The target is the pyrroloquinoline quinone biosynthesis peptide chaperone PqqD, from Pseudomonadota.

Target sequence: MKNTSVTLHSVPRLKPHMRLRLDKVRNVWSIQAPEKMFVLDAPSHAIASRCTGETTVERIVEELHSIFSGADRDTIAEDVISQLQDFVDKGVVEI

Starting minibinder sequence: MQVYFRYKGKMMSLPKEIFKRMADAFAAANGISSDLSEEEAMIQFAAELRNPDEYGEEYAKLLEEALAEQ

Predicted complex (target, then binder):
Amino acid sequence: MKNTSVTLHSVPRLKPHMRLRLDKVRNVWSIQAPEKMFVLDAPSHAIASRCTGETTVERIVEELHSIFSGADRDTIAEDVISQLQDFVDKGVVEI
Amino acid sequence: MQVYFRYKGKMMSLPKEIFKRMADAFAAANGISSDLSEEEAMIQFAAELRNPDEYGEEYAKLLEEALAEQ
């Protein structure tokens, strides 16, 4: 199951046991799991927070392009897909 | 347990024990309280890696060396 490739049509969702947490003192987001800890930068958090099972990858790309309007859309799409593929491969996100 | 983090645009990982040892060394070198929880200490170190200054850059190099040895 975990060998599925991420595409623009995928609808990603954080797996149920993953917890997004904010350290307000250090202003750092992380994903907390029993066997893994993922420290997020701002782009990674923006992607992870949209993995609700209700939003296609294409829509996520559009939303992030709106926020990062100076960046090329195709570059943003490539980055989003790559980051999501990492999350899927590491058991953080399901598609 | 692995700690995953983004470094120079890529997702990297280290065993928790190694990452924690580096976080503890960083905290000691910078006079940061030893009363931090394990999680807090690791988050503090990861935050420095994202915004390197003179001390953070030094520990980023040590992190790169640890990754290369895996």

Every structure and every effect on binding that follows is a computer prediction, not a measurement.

## Step 1: Met12

We begin with lysine in place of the binder's Met12, which is predicted to be neutral. Neither side chain, on the second strand, keeps steady contact with the target, so the added charge probably goes unnoticed. The starting design remains the incumbent, our best so far.

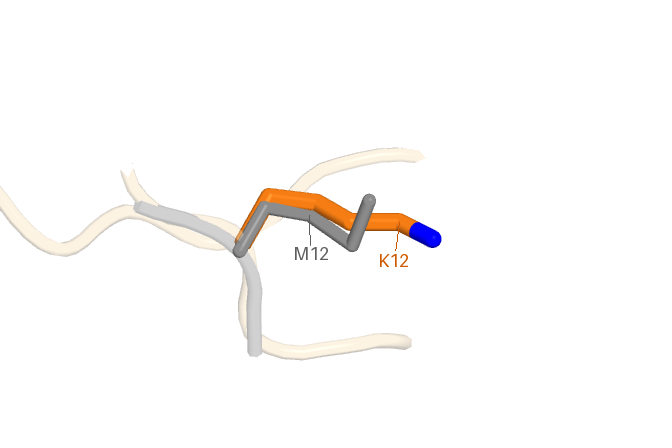
Lysine in place of Met12, with the old side chain gray and the new one orange; target residues, blue in these close-ups, are too distant to appear here. Each close-up shows one of several predicted models, with close polar atoms joined by dashes; the discussion ignores those that don't recur across predictions.

## Step 2: Gln2

With tryptophan in place of the binder's Gln2, computed binding goes down. Gln2, on the first strand, makes backbone-to-backbone hydrogen bonds with the target's Glu35 and Met37. Tryptophan could in principle make them too, yet the model no longer places the binder with confidence, leaving the cause unclear. We keep glutamine.

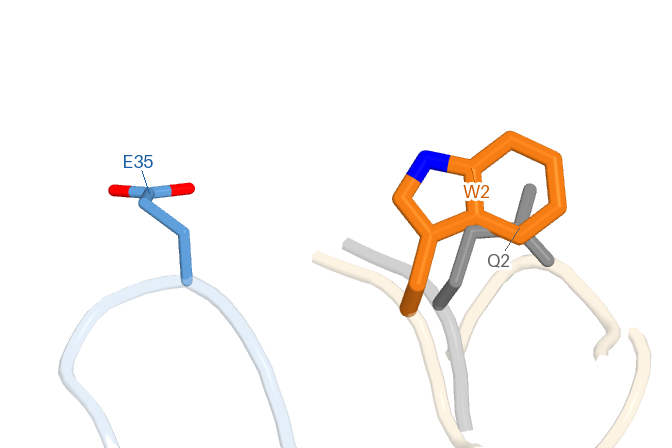
Tryptophan in place of Gln2, beside the target's Glu35.

## Step 3: Met1, Tyr4 and Arg50

Now the binder gets glutamine in place of Met1, glutamate in place of Tyr4 and lysine in place of Arg50. The result is a large predicted loss, with no reliable pose.

In the incumbent, Met1 lies against the target's Glu35, Lys36 and Met37, and Arg50 hydrogen-bonds to the backbone of the target's Asn27. Tyr4 rests on the target's Lys36, Phe38 and Lys90 while pairing its backbone with Met37 and Val39. Losing that ring could be costly, but we cannot separate the mutations, and all are dropped.

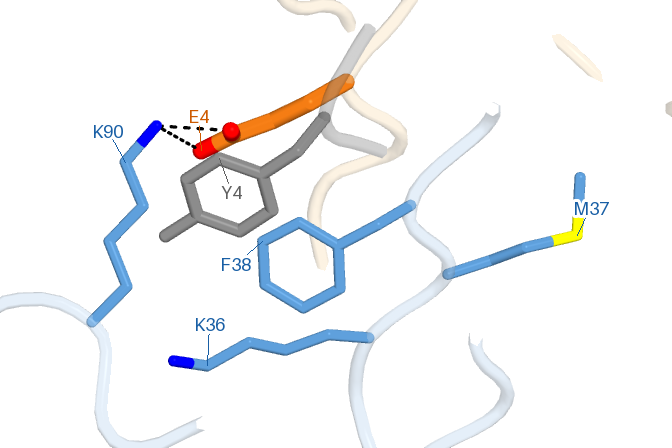
Glutamate in place of Tyr4, with the target's Lys36, Met37, Phe38 and Lys90.

## Step 4: Gln2, Ala46 and Arg50

Tyrosine in place of Gln2, glutamate in place of Ala46 and glutamate in place of Arg50 make the binder far less likely to bind, by the model. Its docking becomes uncertain. Ala46, on the second helix, normally touches the target's Val39, a nonpolar neighbor that may tolerate charge poorly. The other mutations could matter just as much, and the incumbent stands.

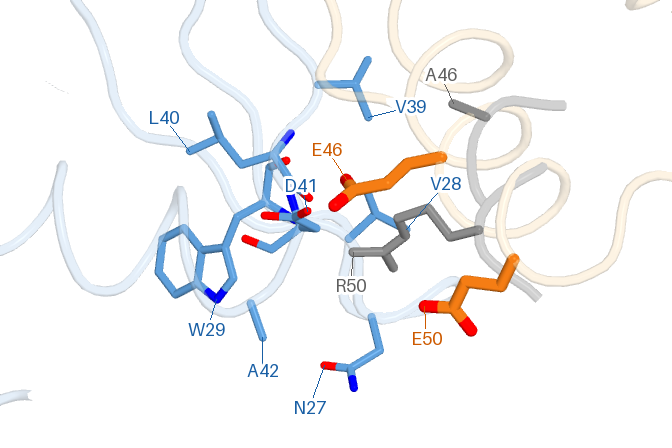
Glutamates in place of Ala46 and Arg50, laid onto the earlier pose near the target's Asn27, Val39, Leu40 and Asp41.

## Step 5: Ala47

Serine in place of the binder's Ala47 leaves computed binding about level. Both small side chains only graze the target's Val28. Elsewhere, the binder's Glu40 gains a salt bridge to the target's Arg26, while its Arg6 stops packing against the target's Gln83 and its Arg50 lets go of Asn27. We stay with alanine.

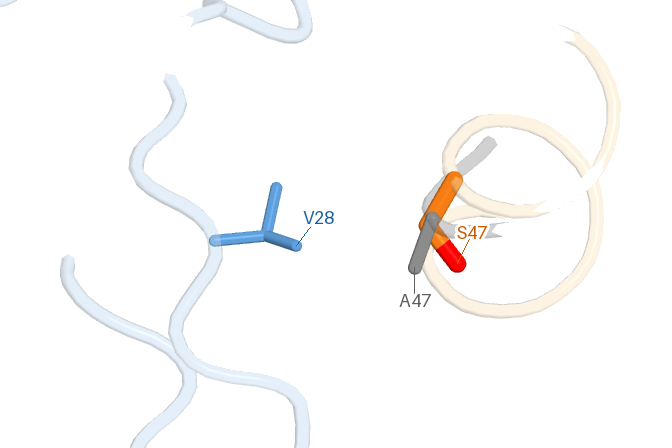
Serine in place of Ala47, near the target's Val28.

## Step 6: Glu39

Glutamine in place of the binder's Glu39 brings no real predicted change. Glutamate, on the second helix, hydrogen-bonds to the target's Gln32, whereas glutamine only brushes Gln32 and Met37. That bond appears dispensable here, though the salt bridge from the binder's Glu40 to the target's Arg26 forms again and might compensate. The incumbent is unchanged.

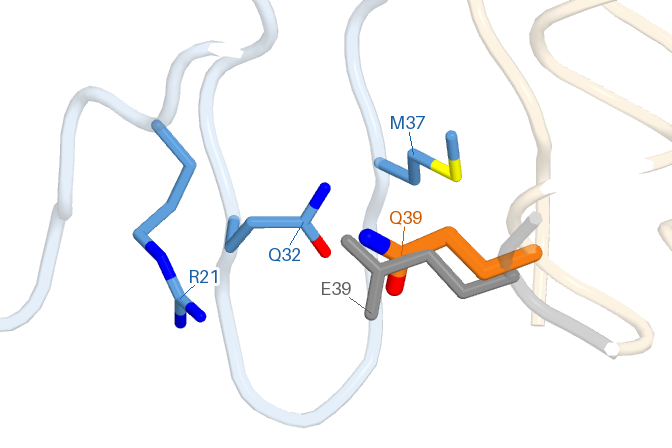
Glutamine in place of Glu39, with the target's Arg21, Gln32 and Met37.

## Step 7: Ile43

Next is glutamine in place of the binder's Ile43, which is expected to reduce affinity. Isoleucine reaches from the second helix into a patch formed by the target's Asp23, Arg26, Val28 and Met37. With glutamine, no dependable pose emerges. A polar amide is probably a poor substitute for branched hydrocarbon against valine and methionine, so isoleucine stays.

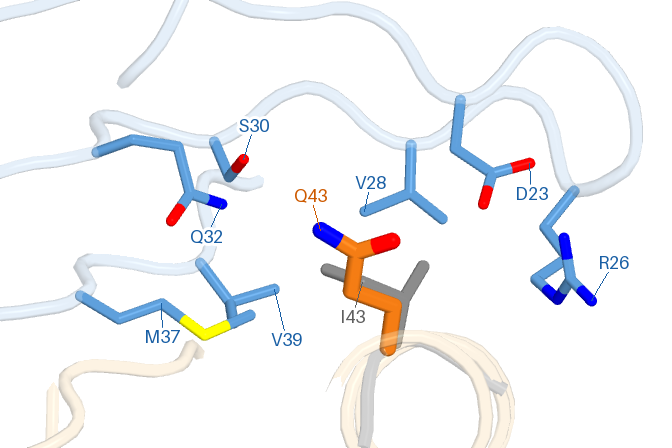
Glutamine in place of Ile43, laid onto the earlier pose among the target's Asp23, Arg26, Val28 and Met37.

## Step 8: Tyr4, Leu36 and Glu40

Proline in place of Tyr4, glycine in place of Leu36 and leucine in place of Glu40 are together predicted to be strongly deleterious. The model cannot settle the binder on the target.

Proline lacks both the ring of tyrosine and the backbone NH used in strand pairing. Glycine may loosen the loop where Leu36 skims the target's Arg26, and leucine removes an acid that lies against that same arginine. Any of these could contribute, and none is kept.

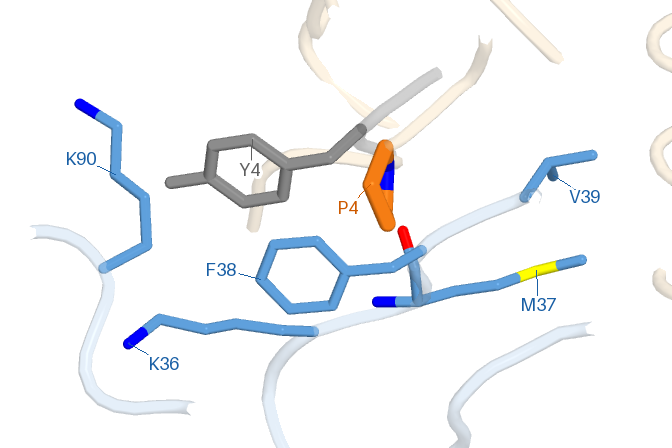
Proline in place of Tyr4, laid onto the earlier pose by the target's Lys36, Met37, Phe38, Val39 and Lys90.

## Step 9: Ala47

Leucine in place of the binder's Ala47 gives a predicted gain. Where alanine hardly reaches the target's Val28, leucine packs against both Val28 and Arg26. The surrounding changes, including the salt bridge from the binder's Glu40, match those seen with serine, so the extra nonpolar contact is the likelier explanation. This design becomes the incumbent.

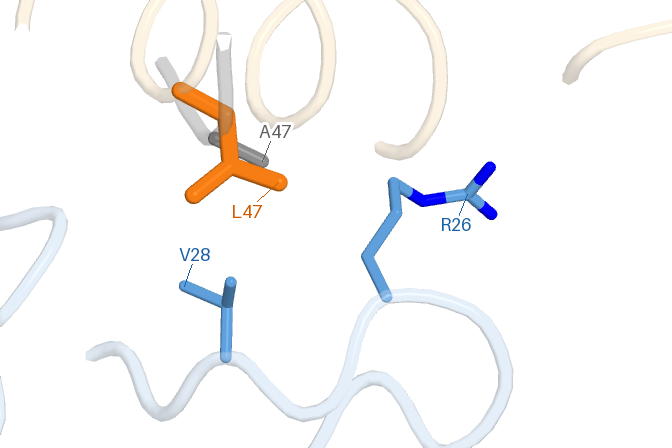
Leucine in place of Ala47, with the target's Arg26 and Val28.

## Step 10: Gln2

With glutamate in place of Gln2, the binder is less likely to bind, by the model. The backbone hydrogen bonds to the target's Glu35 and Met37 survive, so the contacts do not explain the loss. An acid and a bulky aromatic have now each fared worse than glutamine, which we retain.

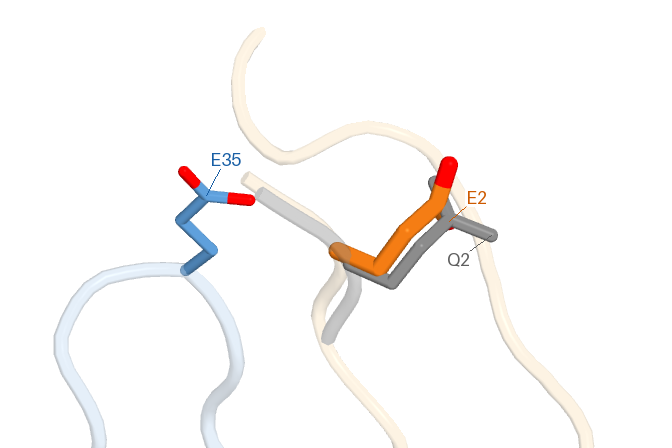
Glutamate in place of Gln2, beside the target's Glu35.

## Step 11: Glu39, Glu40 and Leu47

Here the binder carries valine in place of Glu39, tyrosine in place of Glu40 and phenylalanine in place of Leu47. Computed binding goes down sharply.

In the incumbent, Glu39 pairs with the target's Arg21 and Gln32, Glu40 forms its salt bridge with Arg26, and Leu47 covers Arg26 and Val28. None of the replacements holds a steady contact, and the binder's Arg6 shifts toward the target's Asp79. This stretch of helix seems to disengage, although no single mutation can be blamed. We discard the set.

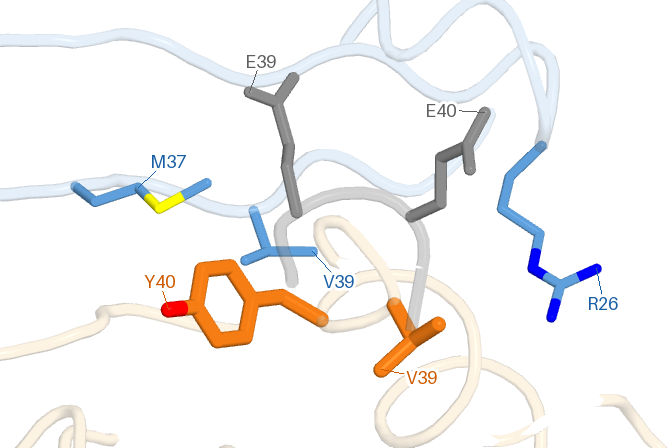
Valine in place of Glu39 and tyrosine in place of Glu40, with the old binder laid onto the new pose near the target's Arg26, Met37 and Val39.

## Step 12: Leu36

Arginine in place of the binder's Leu36 is expected to reduce affinity greatly. Leucine makes only glancing contact with the target's Arg26, yet the variant has no trustworthy pose. Perhaps this loop position needs a nonpolar side chain, or a positive charge is unwelcome so near Arg26. The incumbent holds.

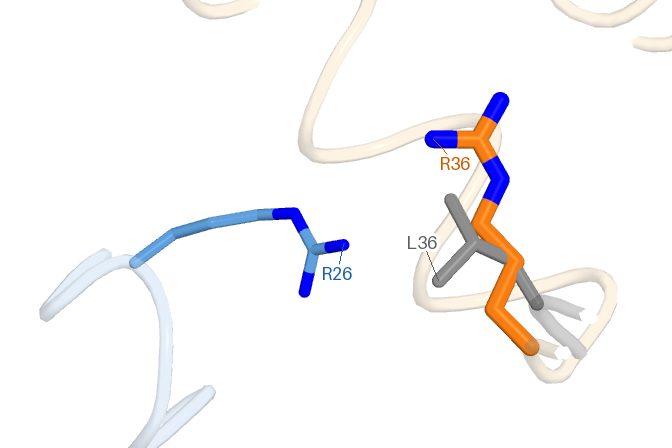
Arginine in place of Leu36, near the target's Arg26.

## Step 13: Arg6

Leucine in place of the binder's Arg6 is predicted to be neutral. Arginine, on the first strand, forms a salt bridge with the target's Asp41 and hydrogen bonds with Ser44 and Gln83. Leucine simply rests against Asp41. Those polar contacts apparently offer little net advantage, perhaps because water competes for them. The incumbent keeps arginine.

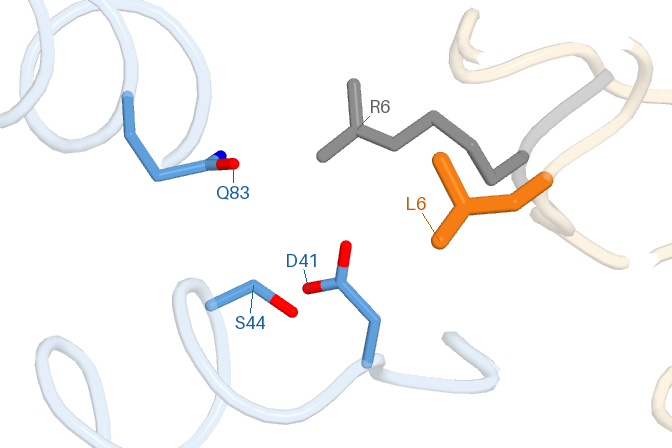
Leucine in place of Arg6, with the target's Asp41, Ser44 and Gln83.

## Step 14: Arg6, Leu47 and Arg50

Isoleucine in place of Arg6, alanine in place of Leu47 and tyrosine in place of Arg50 make the binder more likely to bind, by the model.

Ile6 trades arginine's polar bonds for packing against the target's Asp41 and Ser44. Arg50 has been touching the target's Asp41 and hydrogen-bonding to the backbone of Leu40; Tyr50 bonds to the backbone of Val39 and lies across Val39, Leu40 and Asp41. Meanwhile, Ala47 gives up most of leucine's contact, and the binder's Glu40 loses its salt bridge. The new packing may outweigh those losses, but this step cannot divide the credit. All three mutations enter the incumbent.

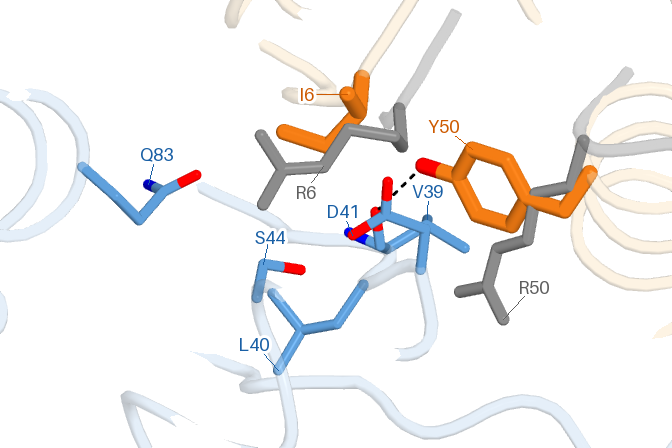
Isoleucine in place of Arg6 and tyrosine in place of Arg50, with the old binder laid onto the new pose by the target's Val39, Leu40, Asp41, Ser44 and Gln83.

## Step 15: Tyr50

A large predicted loss follows from glutamate in place of the binder's Tyr50. The ring's packing and the hydrogen bond to the target's Val39 disappear, and a negative charge now sits close to the target's Asp41. Lost packing is a likely cause, with repulsion perhaps adding to it. Tyrosine remains.

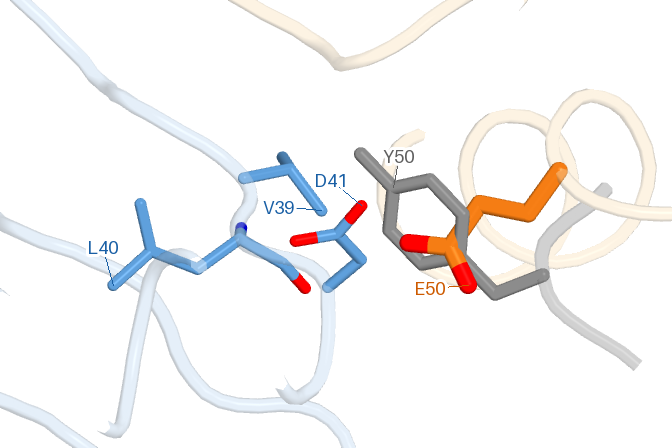
Glutamate in place of Tyr50, with the target's Val39, Leu40 and Asp41.

## Step 16: Leu36

Methionine in place of the binder's Leu36 is predicted to be beneficial. Like leucine, it only skims the target's Arg26, and the binder's Met1 actually loses contact with the target's Lys36 and Met37. The contacts offer no explanation for the gain. Methionine joins the incumbent.

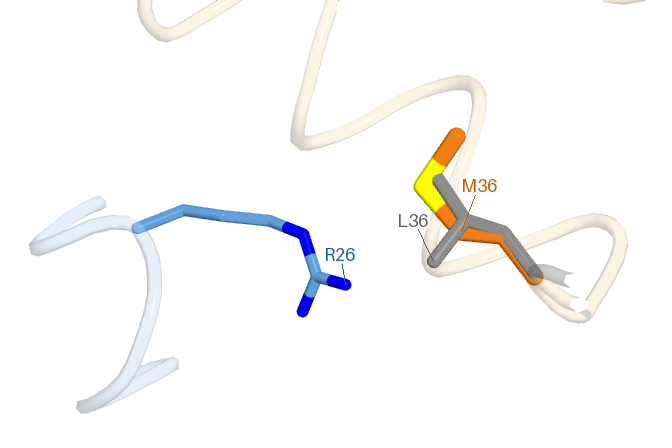
Methionine in place of Leu36, near the target's Arg26.

## Step 17: Tyr50

With arginine in place of the binder's Tyr50, computed binding goes down steeply. Arginine touches the target's Asp41 and hydrogen-bonds to the backbone of Leu40, but lacks tyrosine's packing across Val39 and Leu40. Since either charge does poorly here, the ring's broad contact is probably what counts. We keep tyrosine.

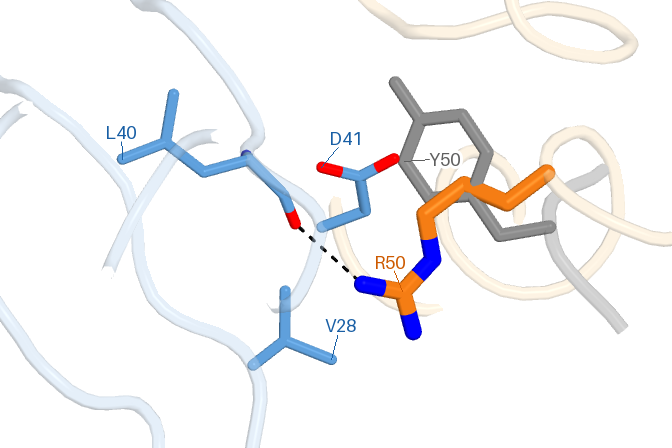
Arginine in place of Tyr50, with the old binder laid onto the new pose by the target's Val28, Leu40 and Asp41.

## Step 18: Ile6, Ala47 and Tyr50

Arginine in place of Ile6, leucine in place of Ala47 and arginine in place of Tyr50 are expected to reduce the binder's affinity considerably.

This reverses step 14 while retaining Met36. Arg6 recovers its bonds to the target's Asp41, Ser44 and Gln83, and Leu47 again covers Arg26 and Val28. But the tyrosine's packing is gone, and the binder's Glu40 approaches the like-charged Asp23 of the target. The recovered contacts evidently do not compensate, and the incumbent stays.

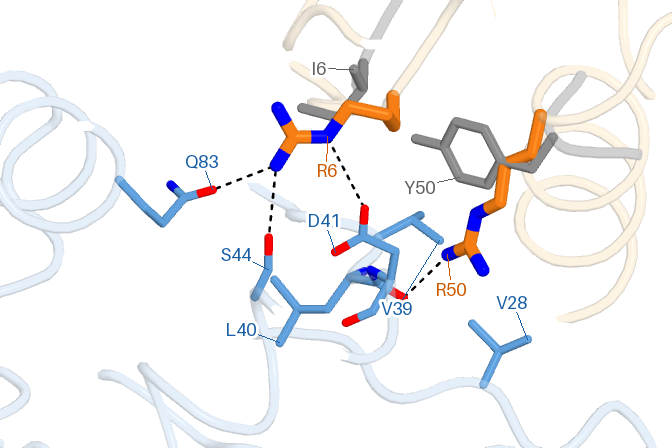
Arginines in place of Ile6 and Tyr50, with the old binder laid onto the new pose near the target's Val39, Leu40, Asp41, Ser44 and Gln83.

## Step 19: Ile6

On its own, arginine in place of the binder's Ile6 is predicted to be strongly deleterious. It gives up packing against the target's Ser44, but forms salt bridges with Asp41 and Asp79 and a hydrogen bond with Gln83, so the contacts alone hardly explain the loss. Leucine only tied with arginine earlier, which suggests that isoleucine's particular shape matters, or that the preference depends on other changes such as Tyr50. We keep isoleucine.

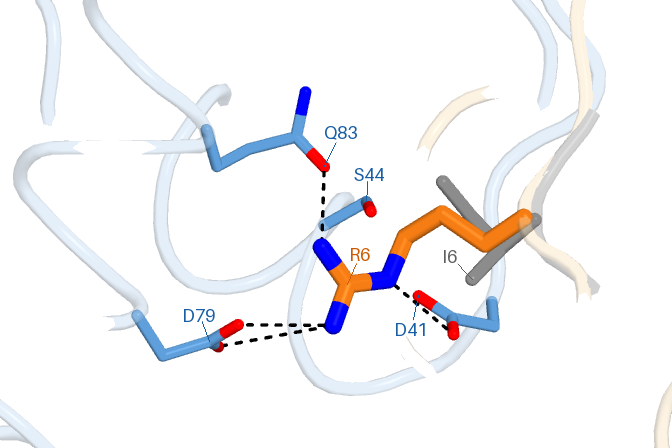
Arginine in place of Ile6, with the target's Asp41, Ser44, Asp79 and Gln83.

## What the target wants

The best design comes from step 16. It has isoleucine in place of Arg6, methionine in place of Leu36 and tyrosine in place of Arg50, with position 47 back at alanine. By the model, it is far more likely to bind than the starting design, and its interface is confidently predicted.

Final sequence: MQVYFIYKGKMMSLPKEIFKRMADAFAAANGISSDMSEEEAMIQFAAELYNPDEYGEEYAKLLEEALAEQ

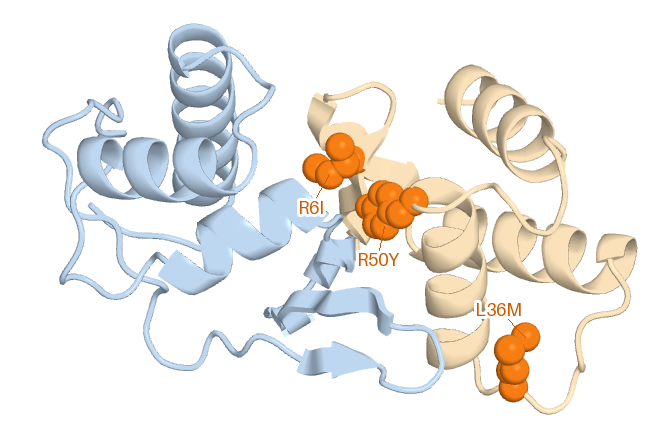
The final complex, with the target pale blue, the binder pale orange and side chains that differ from the start as orange spheres.

The predictions favor a binder that pairs its first strand, through Gln2 and Tyr4, with the target's backbone around Met37 and Val39. The target's Phe38 is covered by the binder's Tyr4 and Met11, though neither is tested alone. On the second helix, the model prefers nonpolar Ile43 against the target's Val28 and Met37, and aromatic Tyr50 across Val39, Leu40 and Asp41. Alongside that tyrosine, binder position 6 does better with isoleucine than with arginine, despite the acids nearby.

Among the binder's other positions, 36 favors methionine for reasons that remain unclear. Leucine at 47 helps in an earlier design but is not required. Ala46 rests on the target's Val39, and Glu39 and Glu40 face its Arg21 and Arg26, although glutamine is tolerated at 39.

The predictions argue against tryptophan or glutamate at binder position 2, arginine at 36, glutamine at 43 and either charge at 50. Overall, they favor preserved strand pairing and well-fitted packing over additional salt bridges.